User: The target is an N4 Gp49/Sf6 Gp66 family protein from Paracoccus: MTAQTMQNTVTAPAIEANILSQEFINPPSVPHMTLCVLRLRNGFAVIGEAAPADLANFDADYGRQLARADAIRKIWPFEGYLLRETLSQSGAEG

The starting minibinder is: QSVREQLEELLDFFRDRISDELYERLRRAADRLRSQNFDGEQSGPLSWILDSAISIANEAIDNRDYFEYKGSVLLDILEDFIERYFPDN

Predicted starting complex, target first:
Amino acid sequence: MTAQTMQNTVTAPAIEANILSQEFINPPSVPHMTLCVLRLRNGFAVIGEAAPADLANFDADYGRQLARADAIRKIWPFEGYLLRETLSQSGAEG
Amino acid sequence: QSVREQLEELLDFFRDRISDELYERLRRAADRLRSQNFDGEQSGPLSWILDSAISIANEAIDNRDYFEYKGSVLLDILEDFIERYFPDN
């Protein structure tokens, strides 16, 4: 009961468990820019992006990995705020 | 900034911010890369990987679990790069 979703910190495994789906998009007008859309189980969504400064450095596989990592970076502070709010409302802090 | 310098900067950043196990694997991957001669085609994608990783020092998130995650992503990408361009046979 107290060991899983009511942890007092945000962790990478917890974030990964909340990801419902992912989608990668390279807009035709900017094909070296990779966008990663992550939908969370609660319906919240974020978009991460990665693009090299020099087009010659582009690689599709690395672009997807970097864009996904960027999307997860954006989730982290939102999960932190939610956790703090949840703990405050539940009276966990006392 | 050379690839060697970027790798040293990343190793220095992660040394006390991630687990010893992940650091050792990252260090071994970096050592493999530092022993190679790069041409223009190989160095481009590696430069992008390293530039993206170096930006972590400027992020507002100061969290050990986050650094472990970022280090693991970096390691996965570096190992894929090594296998693609310098397979050990």

Where do they meet?

Model: Mainly along the binder's third and fourth helices. Binder W48 lies against a target patch including P52, F58 and L66, while binder P45, I49, I77, F81 and R84 surround target Y62. Binder Y66 and Y69 reach target W76. The target carries negative charge at D59 and D61, and positive charge at R73. Every structure and binding effect here is computed, not measured.

User: Would I61K disrupt binding to the target?

Model: Yes, predicted binding is disrupted. Binder I61, in a loop, only grazes target R73, W76 and P77. Lysine might be repelled by that arginine, but this candidate cannot be placed reliably, so the cause is uncertain.

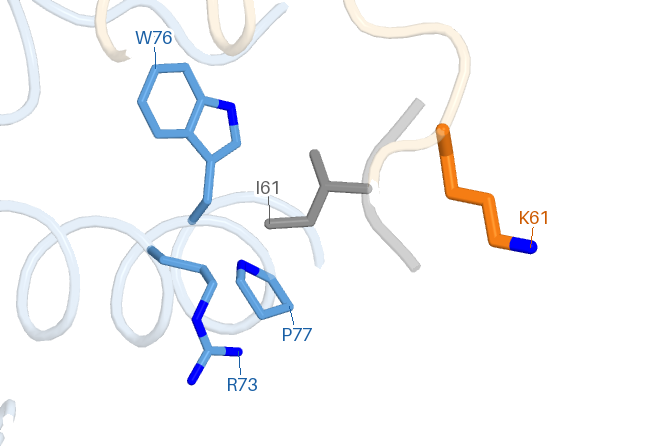
I61K overlaid on the earlier pose near target R73, W76 and P77, with the old side chain gray, the new one orange and target residues blue. Dashes in these pictures mark polar contacts in a single prediction; the text goes by what most predictions agree on, which may be fewer bonds.

User: Where does P45K land relative to the starting design?

Model: Far above it in predicted binding, and it becomes the working design. The proline, in helix 3, rests against target Y62. Lysine keeps that contact and forms a salt bridge with target D59, which likely explains the gain.

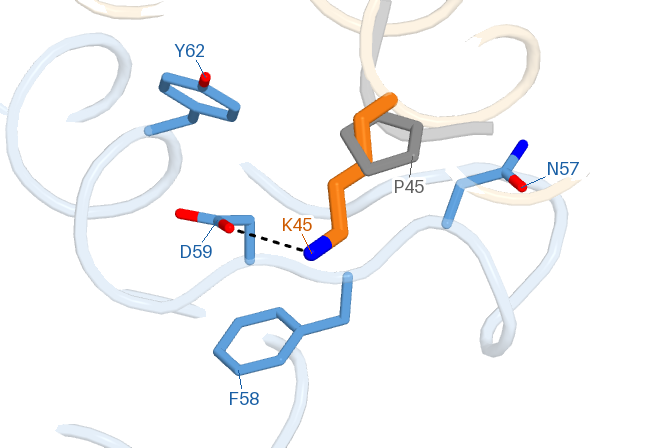
P45K with target N57, F58, D59 and Y62.

User: Tell me if Y69I compromises binding.

Model: Yes, predicted binding is severely compromised. The tyrosine, in helix 4, nestles against target A12, I72 and W76. Isoleucine probably cannot span that nonpolar surface, though its own placement is too uncertain to interpret.

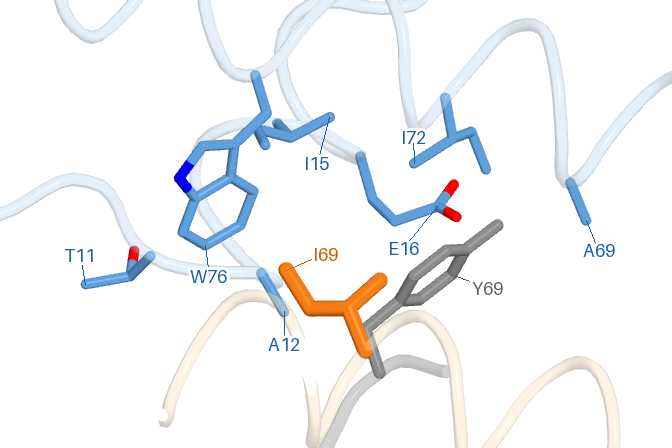
Y69I with target residues including A12, A69, I72 and W76.

User: Would K45E disrupt binding?

Model: Yes, badly, according to the prediction. Glutamate still touches target Y62, but the salt bridge to target D59 gives way to neighboring negative charges, which presumably repel. The binder keeps K45.

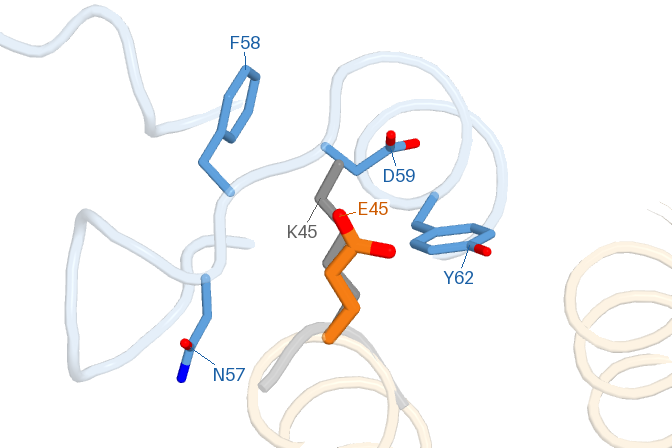
K45E with target N57, F58, D59 and Y62.

User: Where does I61S/F81P land relative to the working design?

Model: Far below it in predicted binding. In the working design, I61 leans on target R73, W76 and P77, whereas serine makes no lasting contact. Proline, like the phenylalanine it replaces, meets target Y62, but binder I77 loses that ring, while binder D65 gains target W76. Proline may distort helix 4, though this candidate cannot separate the two mutations.

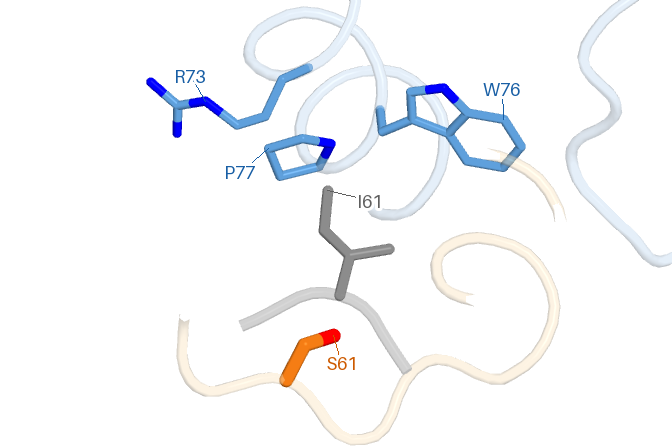
I61S with target R73, W76 and P77.

User: Tell me if F81I compromises binding.

Model: Yes, modelled binding falls sharply. Isoleucine still meets target Y62, but binder K45 no longer does. New contacts, binder Y69 against target A69 and a hydrogen bond from binder D80 to target Y62, do not compensate. A branched side chain may fit the tyrosine less well than a flat ring.

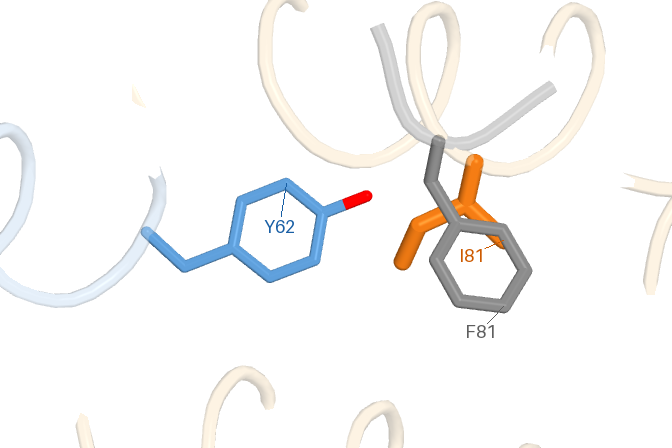
F81I with target Y62.

User: Would F81L disrupt binding?

Model: Yes, predicted binding weakens, though less than with isoleucine. Leucine stays against target Y62, which gains hydrogen bonds to the leucine's backbone and to binder D80 and R84. However, binder R84 loses its salt bridge to target D61. Leucine suits a helix better than isoleucine, but apparently cannot replace the ring either.

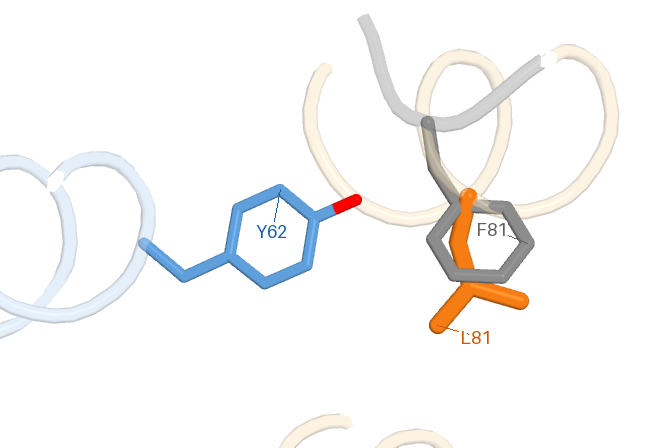
F81L with target Y62.

User: Where does G44P land?

Model: Far below the working design in the prediction. The glycine, in helix 3, just brushes target N57. Proline presses against that residue, and binder K45 now touches it too while losing target Y62. The rigid proline may be pushing its neighbor out of a useful position.

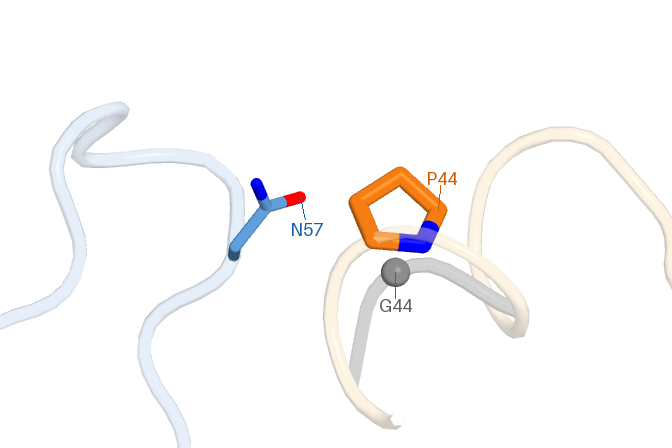
G44P with target N57.

User: Tell me if D80V compromises binding.

Model: Yes, computed binding drops steeply. The aspartate, in helix 4, sits near the like charge of target D61, while valine only skims target Y62. Removing a repulsion ought to help, so these contacts do not explain the loss.

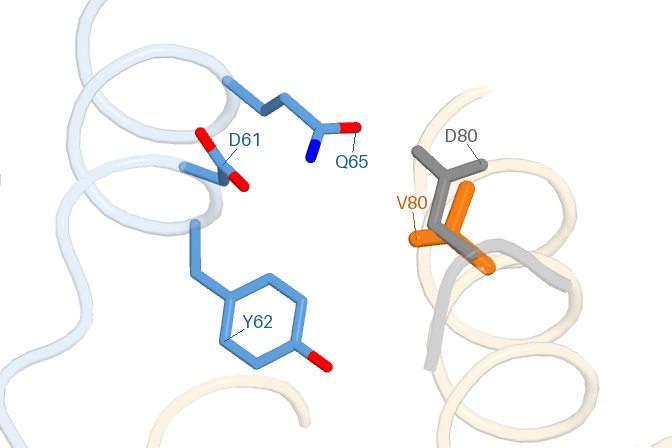
D80V with target D61, Y62 and Q65.

User: Would F81Q disrupt binding?

Model: Yes, a large loss is predicted. Glutamine keeps contact with target Y62 and hydrogen-bonds to it, but binder K45 trades that ring for target N57. A polar bond seems a poor substitute for aromatic packing, and binder F81 stays.

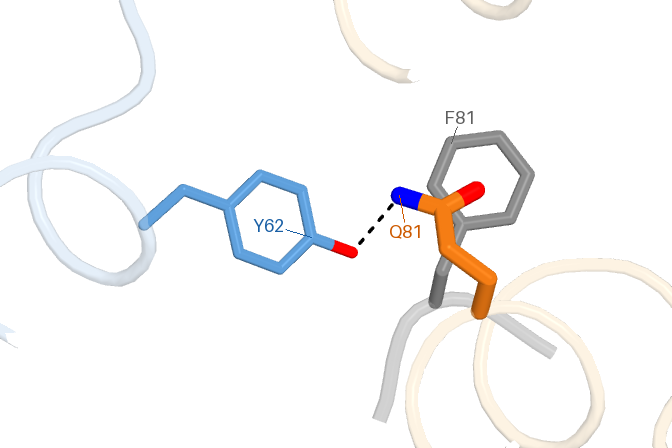
F81Q with target Y62.

User: Where does W48T land relative to the working design?

Model: Far below it in modelled binding. The tryptophan spreads from helix 3 across target A50, A51, P52, F58, D59, Y62, G63 and L66. Threonine reaches only target P52, probably leaving a broad, largely nonpolar patch uncovered.

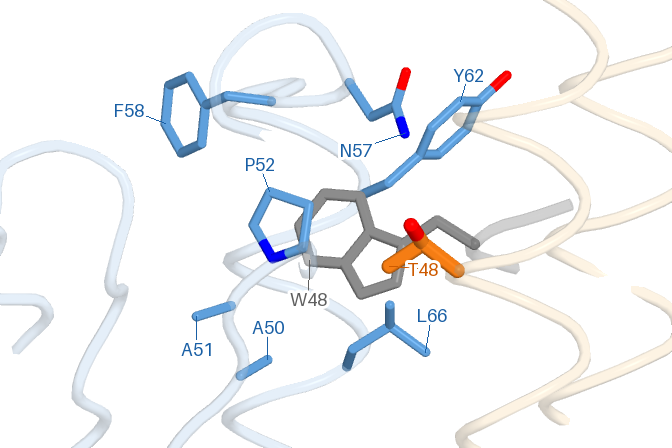
W48T with target residues including P52, F58, Y62 and L66.

User: Tell me if E59R compromises binding.

Model: Yes, predicted binding suffers greatly. This loop glutamate lies against target R73 and forms a salt bridge with it. Arginine finds no stable partner, plausibly because the positive side chains avoid each other.

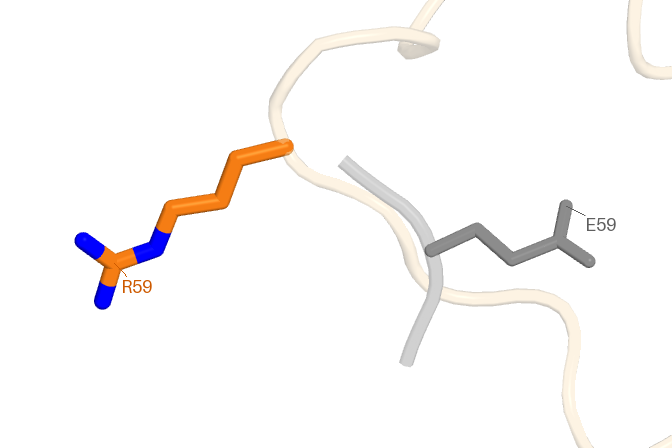
E59R with the old binder overlaid on the new pose and no target residue close enough to draw.

User: Would I77L disrupt binding?

Model: No, it enhances predicted binding and joins the working design. Both side chains reach from helix 4 to target Y62, Q65 and L66, and binder E59 loses its salt bridge to target R73, so the contacts alone do not explain the gain. Leucine's shape or greater preference for helices may be responsible.

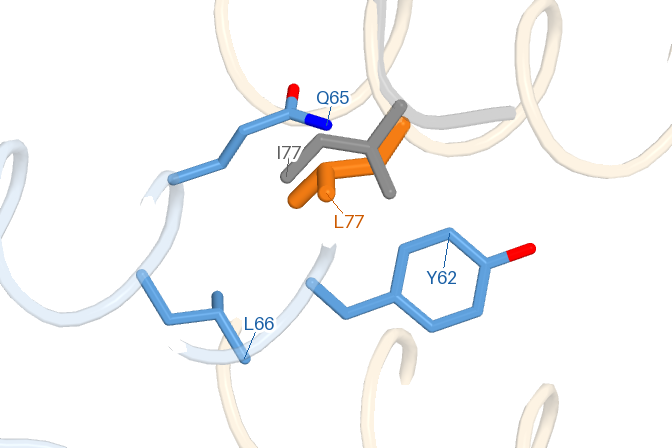
I77L with target Y62, Q65 and L66.

User: Where does L77F land?

Model: Far below the new working design in predicted binding. Phenylalanine retains target Y62, Q65 and L66, but binder S52 loses target L66, binder Y66 loses target R73, and binder I61 shifts from target W76 to P77. The rigid ring may be too bulky here, unsettling the wider interface.

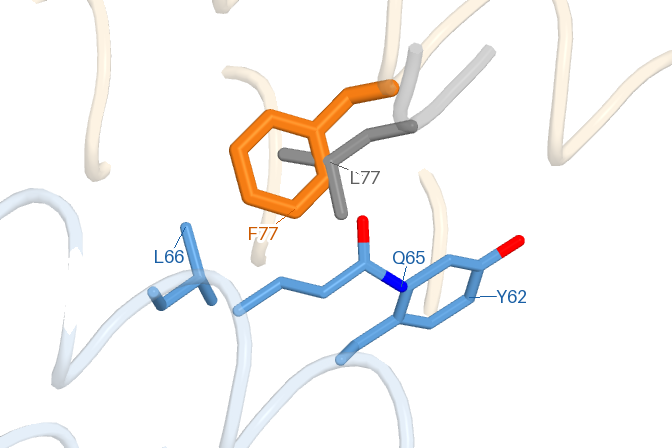
L77F with target Y62, Q65 and L66.

User: Tell me if L77M compromises binding.

Model: No, predicted binding is intact, at about the same level. Methionine also meets target Y62, Q65 and L66, although binder D80 loses a hydrogen bond to target Q65. Its flexible chain probably adapts to the same space. With no clear gain, the working design keeps L77.

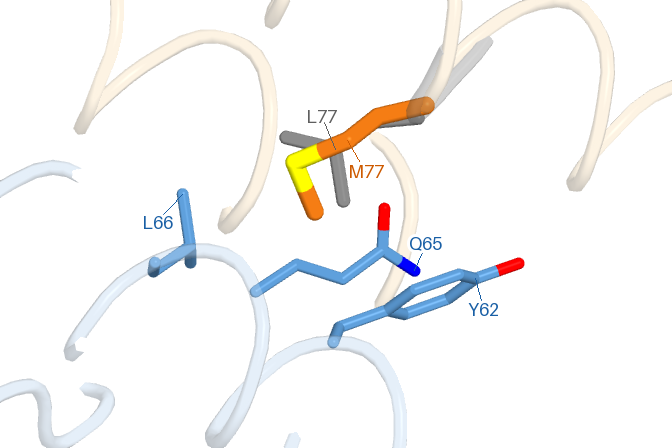
L77M with target Y62, Q65 and L66.

User: Would W48Y/A53S disrupt binding?

Model: No, it improves predicted binding, and both helix 3 mutations carry forward. Tyrosine covers most of the tryptophan's patch, giving up target A50 and D59 and adding target N57. Binder E59 regains its salt bridge to target R73. Neither alanine nor serine at binder position 53 makes lasting contact. The smaller ring may fit more neatly, but neither mutation can be credited alone.

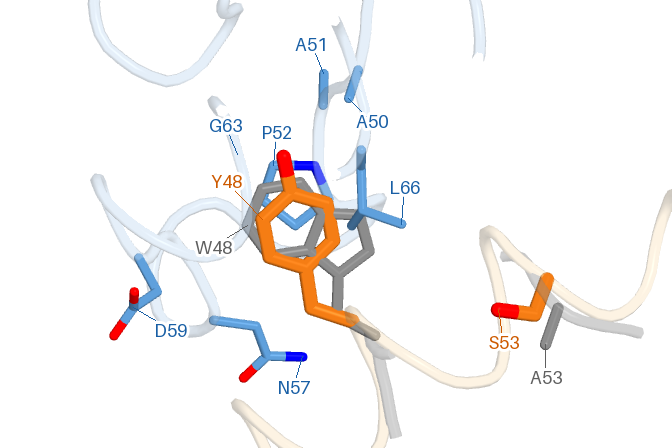
W48Y/A53S with target residues including A50, P52, N57, D59 and L66.

User: Where does Y48V land relative to the working design?

Model: Below it in computed binding, so tyrosine stays. Valine holds target P52 and N57 but loses target A51, F58, Y62, G63 and L66. Like threonine, it appears too short for this patch.

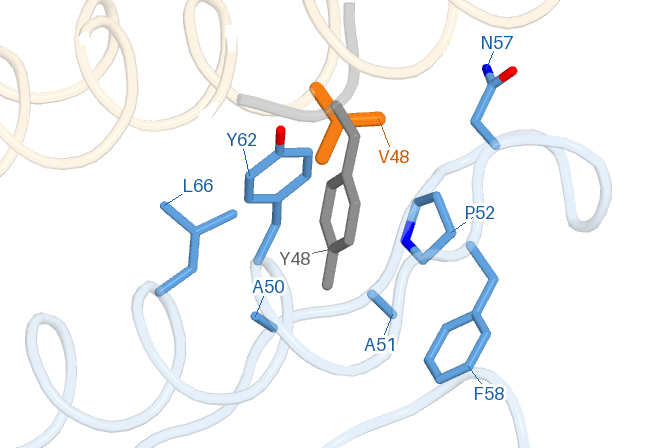
Y48V with target residues including P52, N57, F58, Y62 and L66.

User: Tell me if I49T compromises binding.

Model: Yes, predicted binding is much weaker. Threonine, like isoleucine, touches target Y62 from helix 3, but binder Y48 loses target F58 and binder L77 loses target Y62. The larger, nonpolar isoleucine may help hold these neighbors in place.

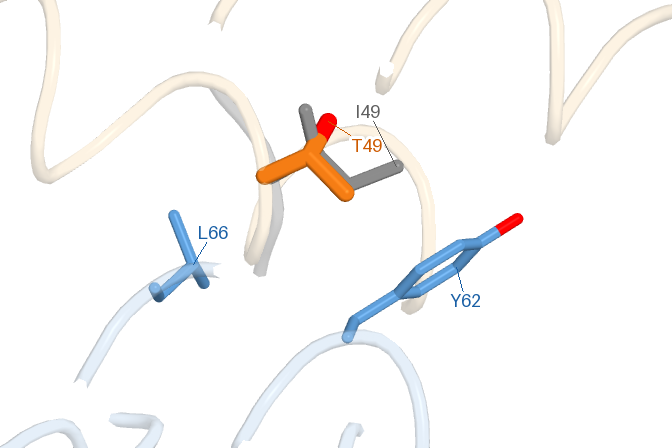
I49T with target Y62 and L66.

User: Which design is best overall?

Model: The one carrying P45K/W48Y/A53S/I77L. It is predicted to bind far better than the start, with a confidently modelled interface: QSVREQLEELLDFFRDRISDELYERLRRAADRLRSQNFDGEQSGKLSYILDSSISIANEAIDNRDYFEYKGSVLLDLLEDFIERYFPDN

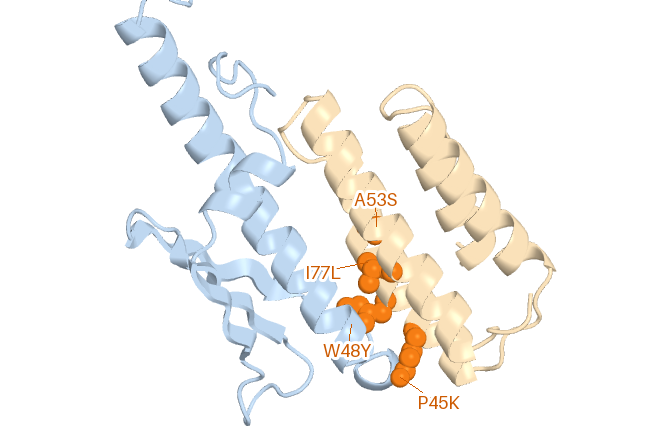
The final complex, with the target pale blue, the binder pale orange and the side chains changed by P45K/W48Y/A53S/I77L as orange spheres.

User: What does this target want from a binder?

Model: The predictions favor a close-fitting, largely nonpolar cluster around target Y62 and L66. On the binder, that means a large aromatic at 48, isoleucine at 49, leucine or methionine at 77, and phenylalanine at 81. Toward target W76, they favor keeping binder Y69 and, less certainly, I61.

They also favor complementary charges: binder K45 against target D59, and binder E59 against target R73. Binder R84 pairs with target D59 and D61, though no candidate tests it. Binder D80, which hydrogen-bonds to target Q65 in the final design, is preferred over valine.

The changes they disfavor in the binder are charge reversals at 45 and 59, small side chains at 48, threonine at 49, a bulky ring at 77, loss of the ring at 69 or 81, and proline at 44.